Side-chain changes in a minibinder against the toxin RelE

The target is the addiction module toxin RelE from a Paracoccaceae bacterium: MHTVVETPNFSRNVDKVLGDENYHELIDFLAWNPLAGDEIPGTGGVRKIRIAASGRGKRGGARVVYFHGGIAIPVYLLMIYPKSAQEDITPRERQVLKNLAAVLRKKGKEGK

The starting design is a minibinder of 72 residues: EEEDESNFSVEENLLIALKEIIVEILRQLGLDKEAAELRQFFRDNRDTMREKMPEIEEKLRKYFAILEEAAE

Folding the sequences together gives this model.
């Protein structure tokens, strides 16, 4: 089980996208299954996962962008958005994510 | 307040999330001036983030470099 850390941006948007039950399910799921999402190519540990919302078709699902860098490193929840908002992360965005992943990985290994 | 932030694109929200992580790490390292400066930069460019995306990304790269040096 991994520690899950939310960015303020994630926290502000989660209520708009998920209900409380789906939110707790997401947190528990990623704490135990941080490798379940697909790594975004070129980012060095930033992953995207699609979450289906149970019980309510109107909310549909969500996409969660998060970082997982290893056993000693918390799972960082970076962003959540509805499945209709964006289909892909641009190459420029992937480079910025790669820089962040390097910092977070280094922090977890050296600055614990 | 939430209404203002709900107008940001996914790309803009990603940059905001990255800024929030960098600010927190800067504060943990005792670099409060740098953290405050970065927060102010995002406030100053809140309404123009889409037009100034390259400048914002370059600013983040500068702070990434500071964090990498401090983490050594």
């Amino acid at each position: 089980m991994h520690t899950v850390v939310e960015t303020p941006n994630f926290s502000r948007n989660v209520d708009k996208v998920l209900g409380d039950e789906n939110y707790h399910e997401l947190i528990d799921f990623l704490a135990w299954n941080p490798l379940a999402g697909d790594e975004i190519p070129g980012t060095g540990g930033v992953r995207k996962i699609r979450i289906a919302a149970s019980g309510r078709g109107k909310r549909g699902g969500a996409r969660v962008v998060y970082f997982h860098g290893g056993i000693a490193i918390p799972v960082y929840l970076l962003m959540i958005y509805p499945k209709s908002a964006q289909e892909d992360i641009t190459p420029r965005e992937r480079q910025v994510l790669k820089n962040l992943a390097a910092v977070l990985r280094k922090k977890g290994k050296e600055g614990k | 307040e939430e209404e203002d932030e709900s107008n940001f694109s996914v790309e803009e929200n990603l940059l905001i999330a990255l800024k929030e992580i960098i600010v927190e790490i800067l504060r943990q390292l005792g670099l409060d001036k740098e953290a405050a400066e970065l927060r102010q930069f995002f406030r100053d460019n809140r309404d123009t983030m889409r037009e100034k995306m390259p400048e914002i990304e370059e600013k983040l790269r500068k702070y990434f470099a500071i964090l990498e040096e401090a983490a050594e």

The site on RelE has a largely nonpolar middle, where strand residues Leu78, Met79 and Tyr81 meet helix residues Val96, Leu97, Leu100 and Val103. Around it lie the target's polar Thr7 and Asn9 and its charged Arg12, Arg92, Glu93, Lys106 and Lys107. The binder covers this surface mainly with its first and third helices. All structures and binding effects described here are computed, and however reasonable they seem, none has been measured.

Each mutant is made from the running best, initially the starting design, and compared with it. Changes always refer to binder residues.

What does Val10Pro, early in the binder's first helix, do?

Prediction: Predicted affinity decreases. Val10 rests against the target's Met79, Tyr81, Ala85 and Gln86, whereas the proline mutant cannot be placed on the target with confidence. Proline restricts the backbone and lacks an amide hydrogen, so it may disturb the local fit.

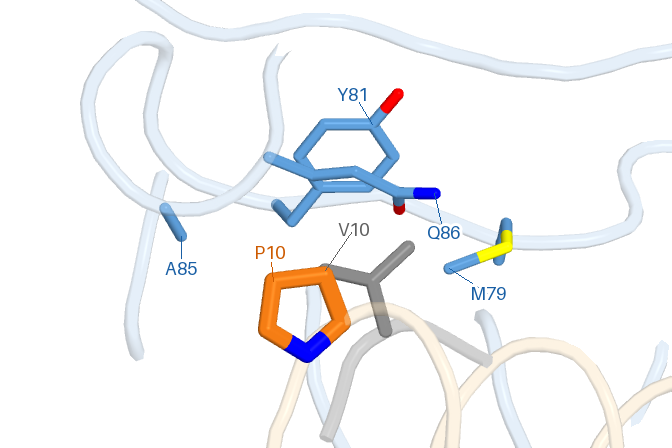
Val10Pro is shown with the old side chain in gray, the new one in orange, and target residues Met79, Tyr81, Ala85 and Gln86 in blue. The close-ups each come from a single predicted structure, whose polar contacts are dashed; the discussion ignores those that don't recur across predictions.

How does Glu11His + Leu14Trp, in the same helix, compare?

Prediction: The pair comes out behind in the prediction. In the running best, Glu11 lies against the target's like-charged Glu93, and Leu14 touches target Met79, Glu93 and Leu97. No reliable bound arrangement emerges for the mutant. Tryptophan may be too bulky here, but the effects of the two changes cannot be separated.

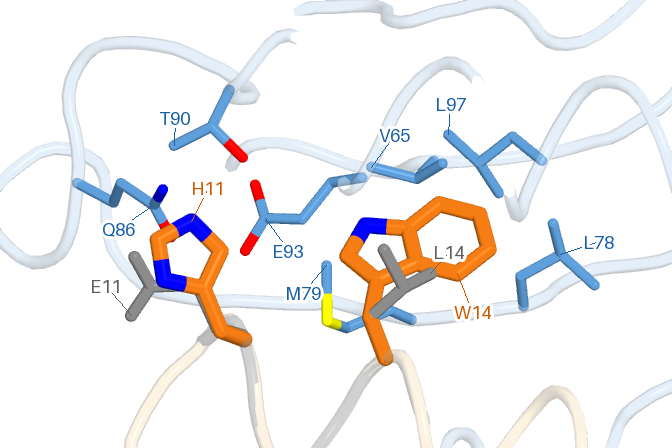
Glu11His + Leu14Trp is laid onto the earlier design's pose, near target residues including Met79, Glu93 and Leu97.

What about Leu14Met alone?

Prediction: Predicted affinity is about the same. Methionine keeps leucine's partners and also reaches target Val96, while the binder's Ala17 and Ile21 lose touch with target Leu78. A flexible nonpolar side chain seems an adequate substitute, but without an advantage it is not kept.

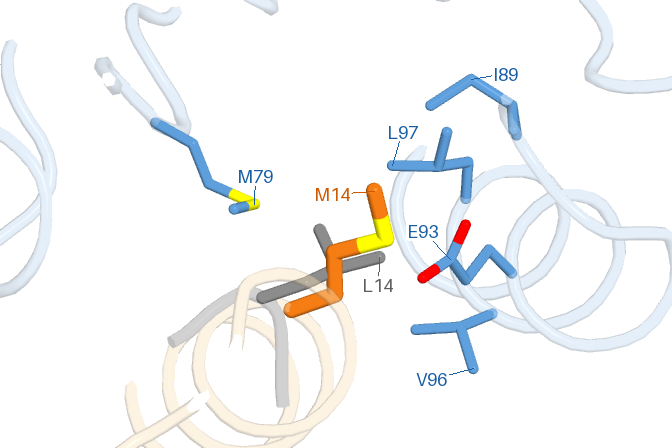
Leu14Met appears among target residues Met79, Ile89, Glu93, Val96 and Leu97.

What follows from Glu72Asp, at the binder's last residue?

Prediction: Predicted binding is essentially unchanged. Glu72 forms a salt bridge with target Lys106, and the shorter aspartate makes no lasting contact. An ion pair at a chain end, probably mobile and exposed to water, may be worth little.

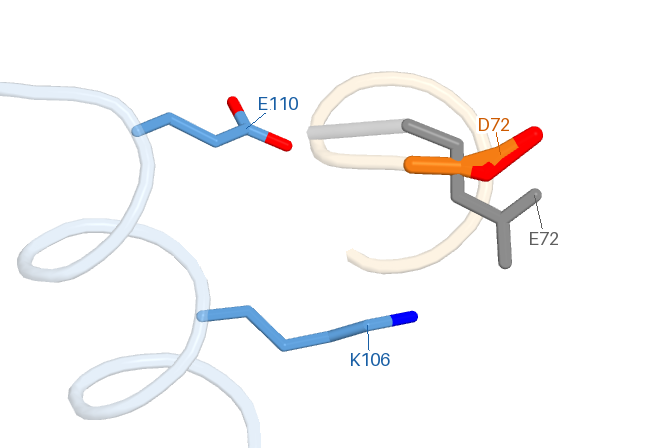
Glu72Asp is drawn with target residues Lys106 and Glu110.

How does Pro54Trp, in the third helix, fare?

Prediction: It comes out level in the prediction. Proline only grazes target Arg92, while tryptophan lies against it. An aromatic ring can pair well with arginine, but this extra contact at the edge of the site appears to add little.

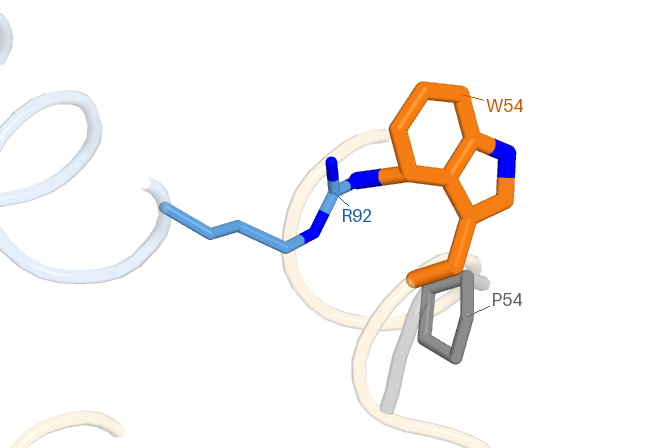
Pro54Trp is shown beside target Arg92.

What is the effect of Glu5Gln, in the binder's opening loop?

Prediction: Predicted affinity holds steady. A salt bridge to target Arg12 becomes a hydrogen bond to the same residue, which suggests that the charge at position 5 is dispensable. The starting design is still the running best.

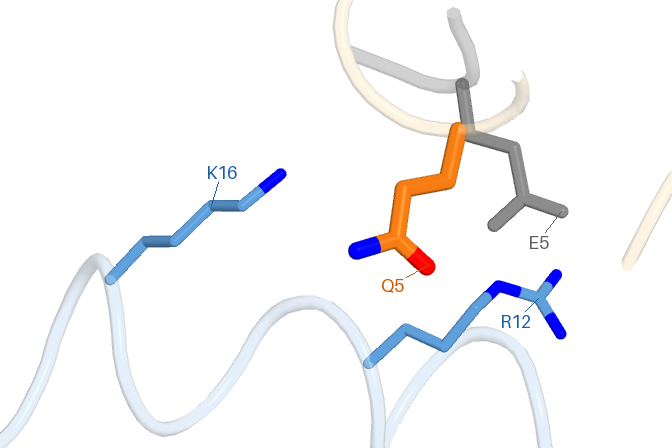
Glu5Gln appears with target residues Arg12 and Lys16.

Where does Phe64Leu, in the third helix, rank?

Prediction: Predicted affinity increases, and this mutant becomes the running best. Phenylalanine contacts target Asn99, Leu100 and Val103, of which leucine keeps only Asn99. The first helix also adjusts: binder Val10 gains target Glu93 and binder Leu14 gains target Val96, while contacts with target Thr7 and Leu78 are lost. The smaller side chain may let the helices settle more comfortably, though the contacts alone do not explain the gain.

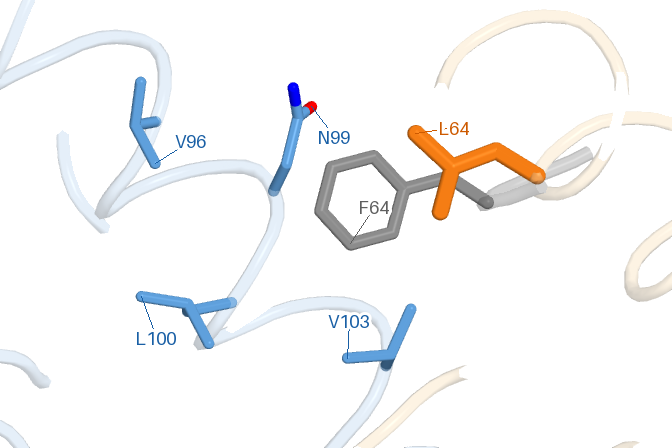
Phe64Leu faces target residues Val96, Asn99, Leu100 and Val103.

With Leu64 in place, what does Leu67Asp do?

Prediction: Predicted binding is weaker. Leu67 only brushes target Val103, but aspartate brings a negative charge close to target Glu110. A salt bridge between binder Glu24 and target Lys107 also disappears. Repulsion is a likely cause, and aspartate's poor tendency to form helices may add to it.

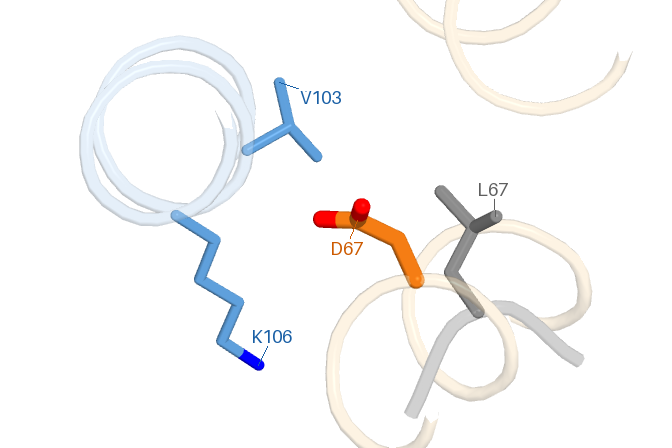
Leu67Asp is drawn with target residues Val103 and Lys106.

How does Asn7Asp, in the opening loop, compare?

Prediction: By the model, the mutant is about as likely to bind as the running best. Neither side chain has a steady partner on the target, so the added charge probably has little to act on.

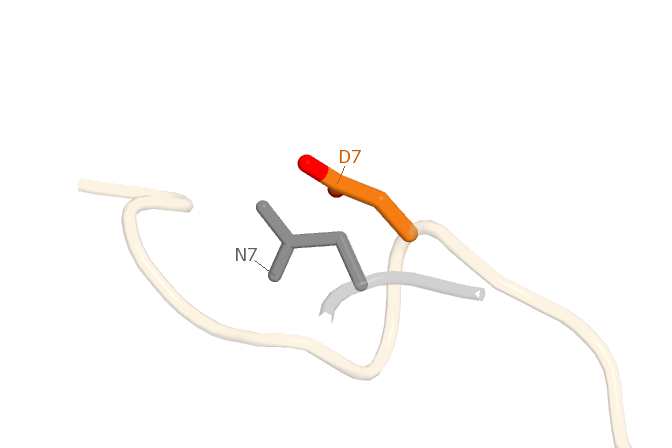
Asn7Asp is shown with no target residue close enough to be drawn.

What happens with Ala71Leu, at the end of the third helix?

Prediction: It comes out ahead in the prediction and is carried forward with Leu64. Alanine makes no lasting contact, whereas leucine reaches target Lys106 and Lys107, whose side chains offer nonpolar stems beneath their charged tips. The binder also shifts, gaining a hydrogen bond from its Asn13 to target Asn9 and losing some contacts at its Val10 and Glu11. The benefit may come from both the new packing and the new seating.

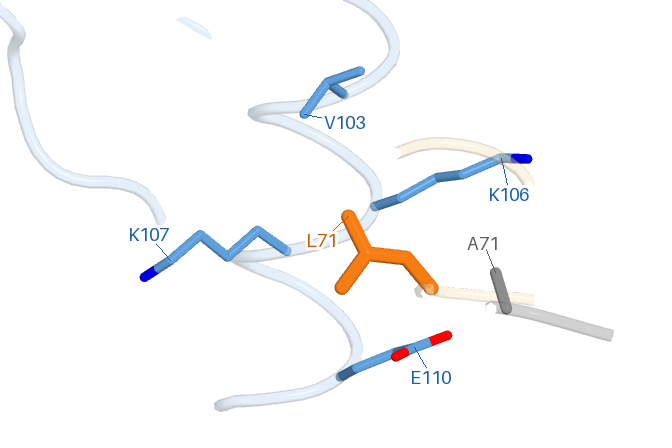
Ala71Leu appears with target residues Val103, Lys106, Lys107 and Glu110.

What does the charge reversal Glu72Arg do?

Prediction: Predicted affinity stays much the same. Glu72 now makes only glancing contact with target Lys106 and Glu110, and arginine finds no steady partner. As with aspartate earlier, the last residue seems to matter little.

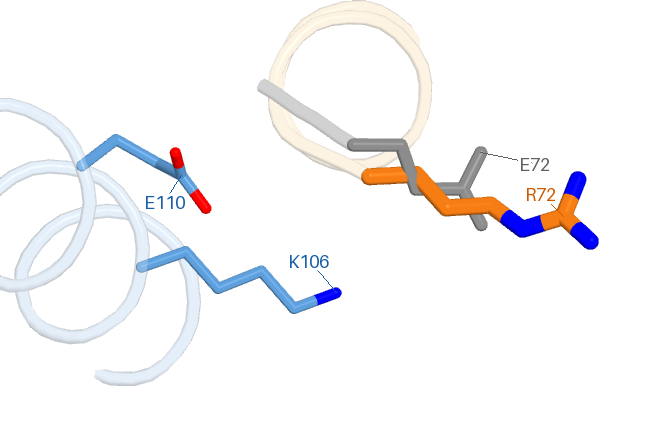
Glu72Arg is shown near target residues Lys106 and Glu110.

How does Glu20Leu, in the first helix, fare?

Prediction: Predicted affinity is lower. Glu20 lies against target Pro8 and Asn9, hydrogen-bonds to the backbone of Asn9 and forms a salt bridge with target Arg12. Leucine still touches Asn9 but can make neither polar interaction, and binder Asn13 loses its hydrogen bond to that residue too. This patch appears to need polar partners.

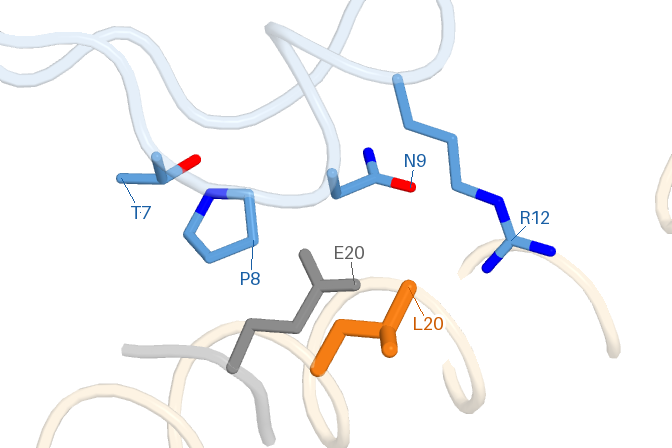
Glu20Leu is drawn with target residues Thr7, Pro8, Asn9 and Arg12.

Back in the third helix, what is the effect of Leu64Met?

Prediction: The mutant is less likely to bind, by the model. In the running best, Leu64 touches target Asn99, Leu100 and Val103, and methionine touches the same residues, so the contacts do not explain the result. One possibility is the greater cost of holding a flexible, unbranched side chain still.

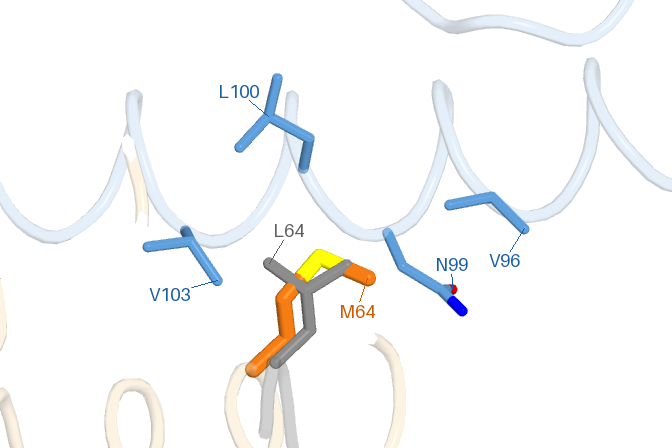
Leu64Met sits opposite target residues Val96, Asn99, Leu100 and Val103.

Where does Leu14Phe rank?

Prediction: Predicted binding is about equal, so Leu14 stays. The ring keeps target Met79, Glu93 and Leu97 and adds Ile89. Elsewhere, binder Ala17 and Leu18 gain target Met79, but binder Val10 loses target Tyr81 and binder Asn13 loses its hydrogen bond to target Asn9. Gains and losses may cancel.

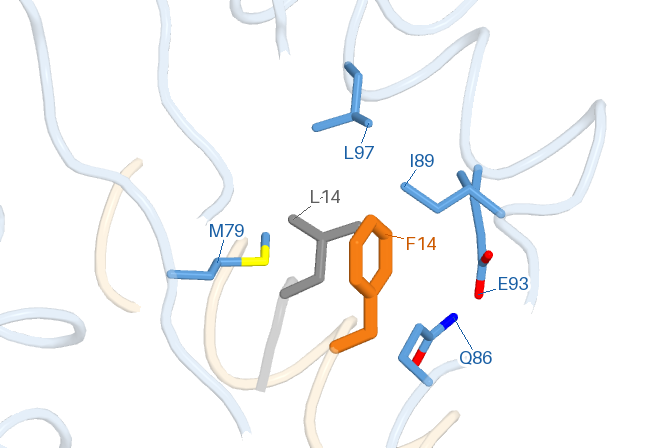
Leu14Phe appears among target residues Met79, Gln86, Ile89, Glu93 and Leu97.

What does Leu64Trp do?

Prediction: Predicted affinity decreases sharply. Tryptophan keeps target Asn99 and Val103 but trades Leu100 for Ala102, and the binder moves. Its Glu57 no longer rests on target Arg92 and Val96, and its Ile21 leaves target Leu78, although its Val10 and Glu11 gain contacts. The large ring probably pushes the third helix out of place, consistent with leucine also outranking phenylalanine here.

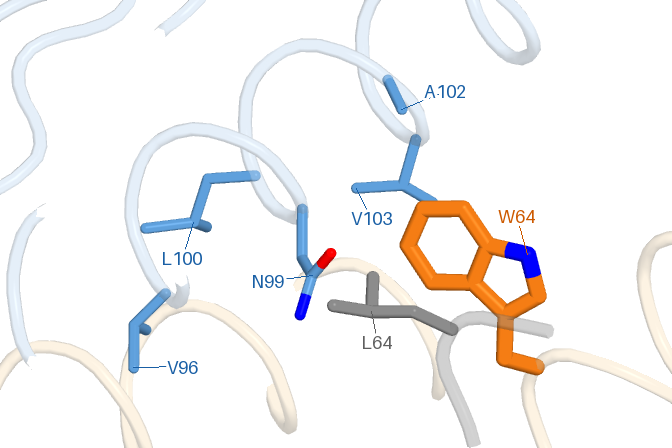
Leu64Trp is shown with target residues Val96, Asn99, Leu100, Ala102 and Val103.

How does Ile21Asn, in the first helix, compare?

Prediction: It falls behind in the prediction. Isoleucine fits against target Thr7, Leu78 and Leu100. Asparagine hydrogen-bonds to Thr7 and to the backbone of Leu78, but gives up the packing against both leucines. The new bonds probably do not repay the lost nonpolar contact and the cost of taking an amide out of water.

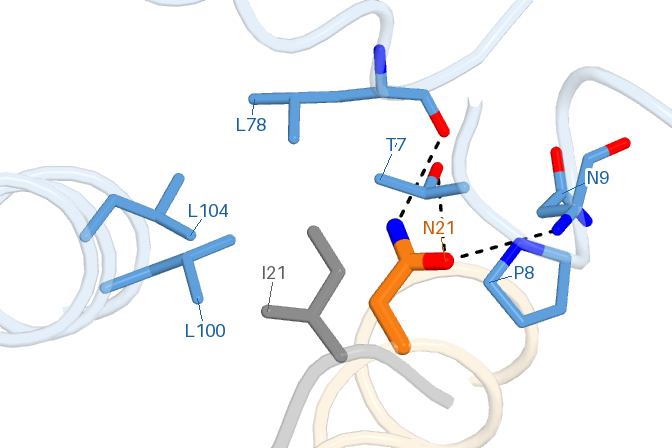
Ile21Asn is drawn with target residues including Thr7, Leu78 and Leu100.

What follows from Glu11Arg, early in the same helix?

Prediction: Predicted binding is stronger, and Arg11 joins Leu64 and Leu71 in the running best. Where glutamate sits beside the like-charged target Glu93, arginine forms a salt bridge with it. It also lies along target Glu87 and Thr90, with a backbone hydrogen bond to Glu87, and binder Ser9 and Val10 gain hydrogen bonds to that same residue. Turning repulsion into attraction appears to help the binder engage this target loop.

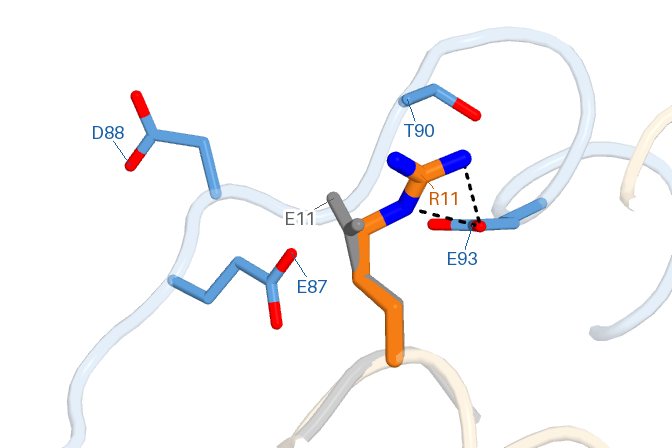
Glu11Arg appears with target residues Glu87, Asp88, Thr90 and Glu93.

What is the effect of Leu18Ile + Glu72Gln?

Prediction: Predicted affinity is higher, and both changes are kept. In the first helix, isoleucine retains leucine's contacts with target Val96 and Leu100 and adds Leu97. At the chain end, glutamine just grazes target Lys106, where glutamate has no steady contact. Binder Val10 also gains target Met79 and binder Ala17 gains target Leu78, while binder Leu14 leaves target Glu93. Closer packing in the middle of the site is a plausible reason, but neither change is tested alone, so the credit belongs to the pair.

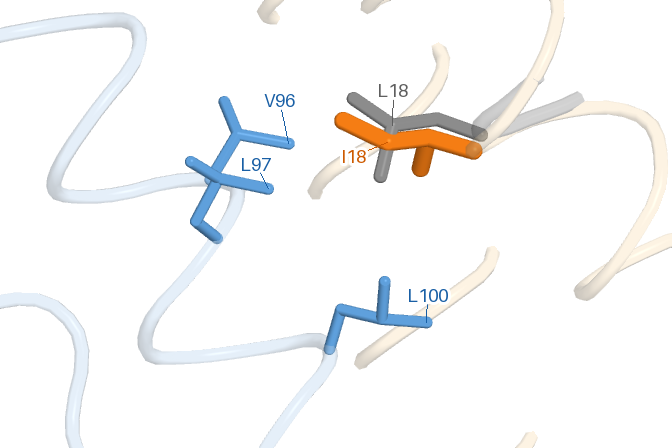
Leu18Ile is shown with target residues Val96, Leu97 and Leu100.

The best design overall carries Glu11Arg + Leu18Ile + Phe64Leu + Ala71Leu + Glu72Gln. It comes out far ahead of the start in the prediction, and its interface is modelled with confidence.

Its sequence is: EEEDESNFSVRENLLIAIKEIIVEILRQLGLDKEAAELRQFFRDNRDTMREKMPEIEEKLRKYLAILEEALQ

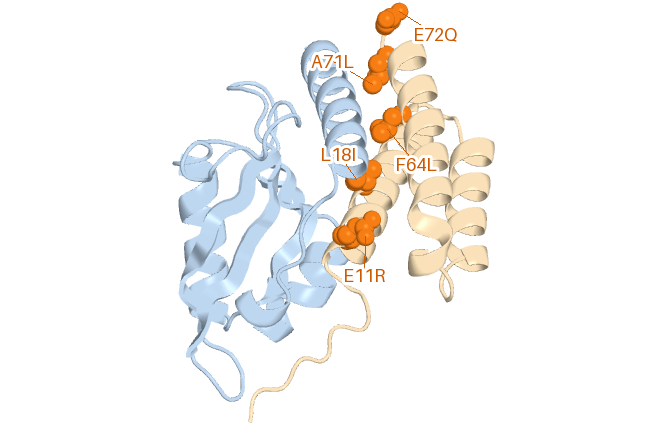
The whole final complex is shown with the target in pale blue, the binder in pale orange, and the side chains that differ from the start as orange spheres.

Against RelE, the predictions favor a first helix that lays Val10, Leu14, Ala17, Ile18 and Ile21 over the nonpolar surface around target Leu78, Met79, Leu97 and Leu100. Binder position 14 accepts leucine, methionine or phenylalanine, and position 21 does better with nonpolar packing than with asparagine's hydrogen bonds. Isoleucine at 18 is supported only in company with Gln72. On either side, the predictions favor charges that complement the target: arginine at 11 for target Glu93 and the nearby loop, and glutamate at 20 for target Arg12 and the Asn9 backbone.

On the third helix, the favored residues are leucine at 64, facing target Asn99, Leu100 and Val103, and leucine at 71, long enough to reach target Lys106 and Lys107. Binder positions 5, 7, 54 and 72 are largely indifferent to the single changes tried.

The predictions argue against proline at 10, histidine at 11 combined with tryptophan at 14, leucine at 20, asparagine at 21, and aspartate at 67 near target Glu110. At position 64 they disfavor every longer or bulkier alternative to leucine that is tried, tryptophan most of all.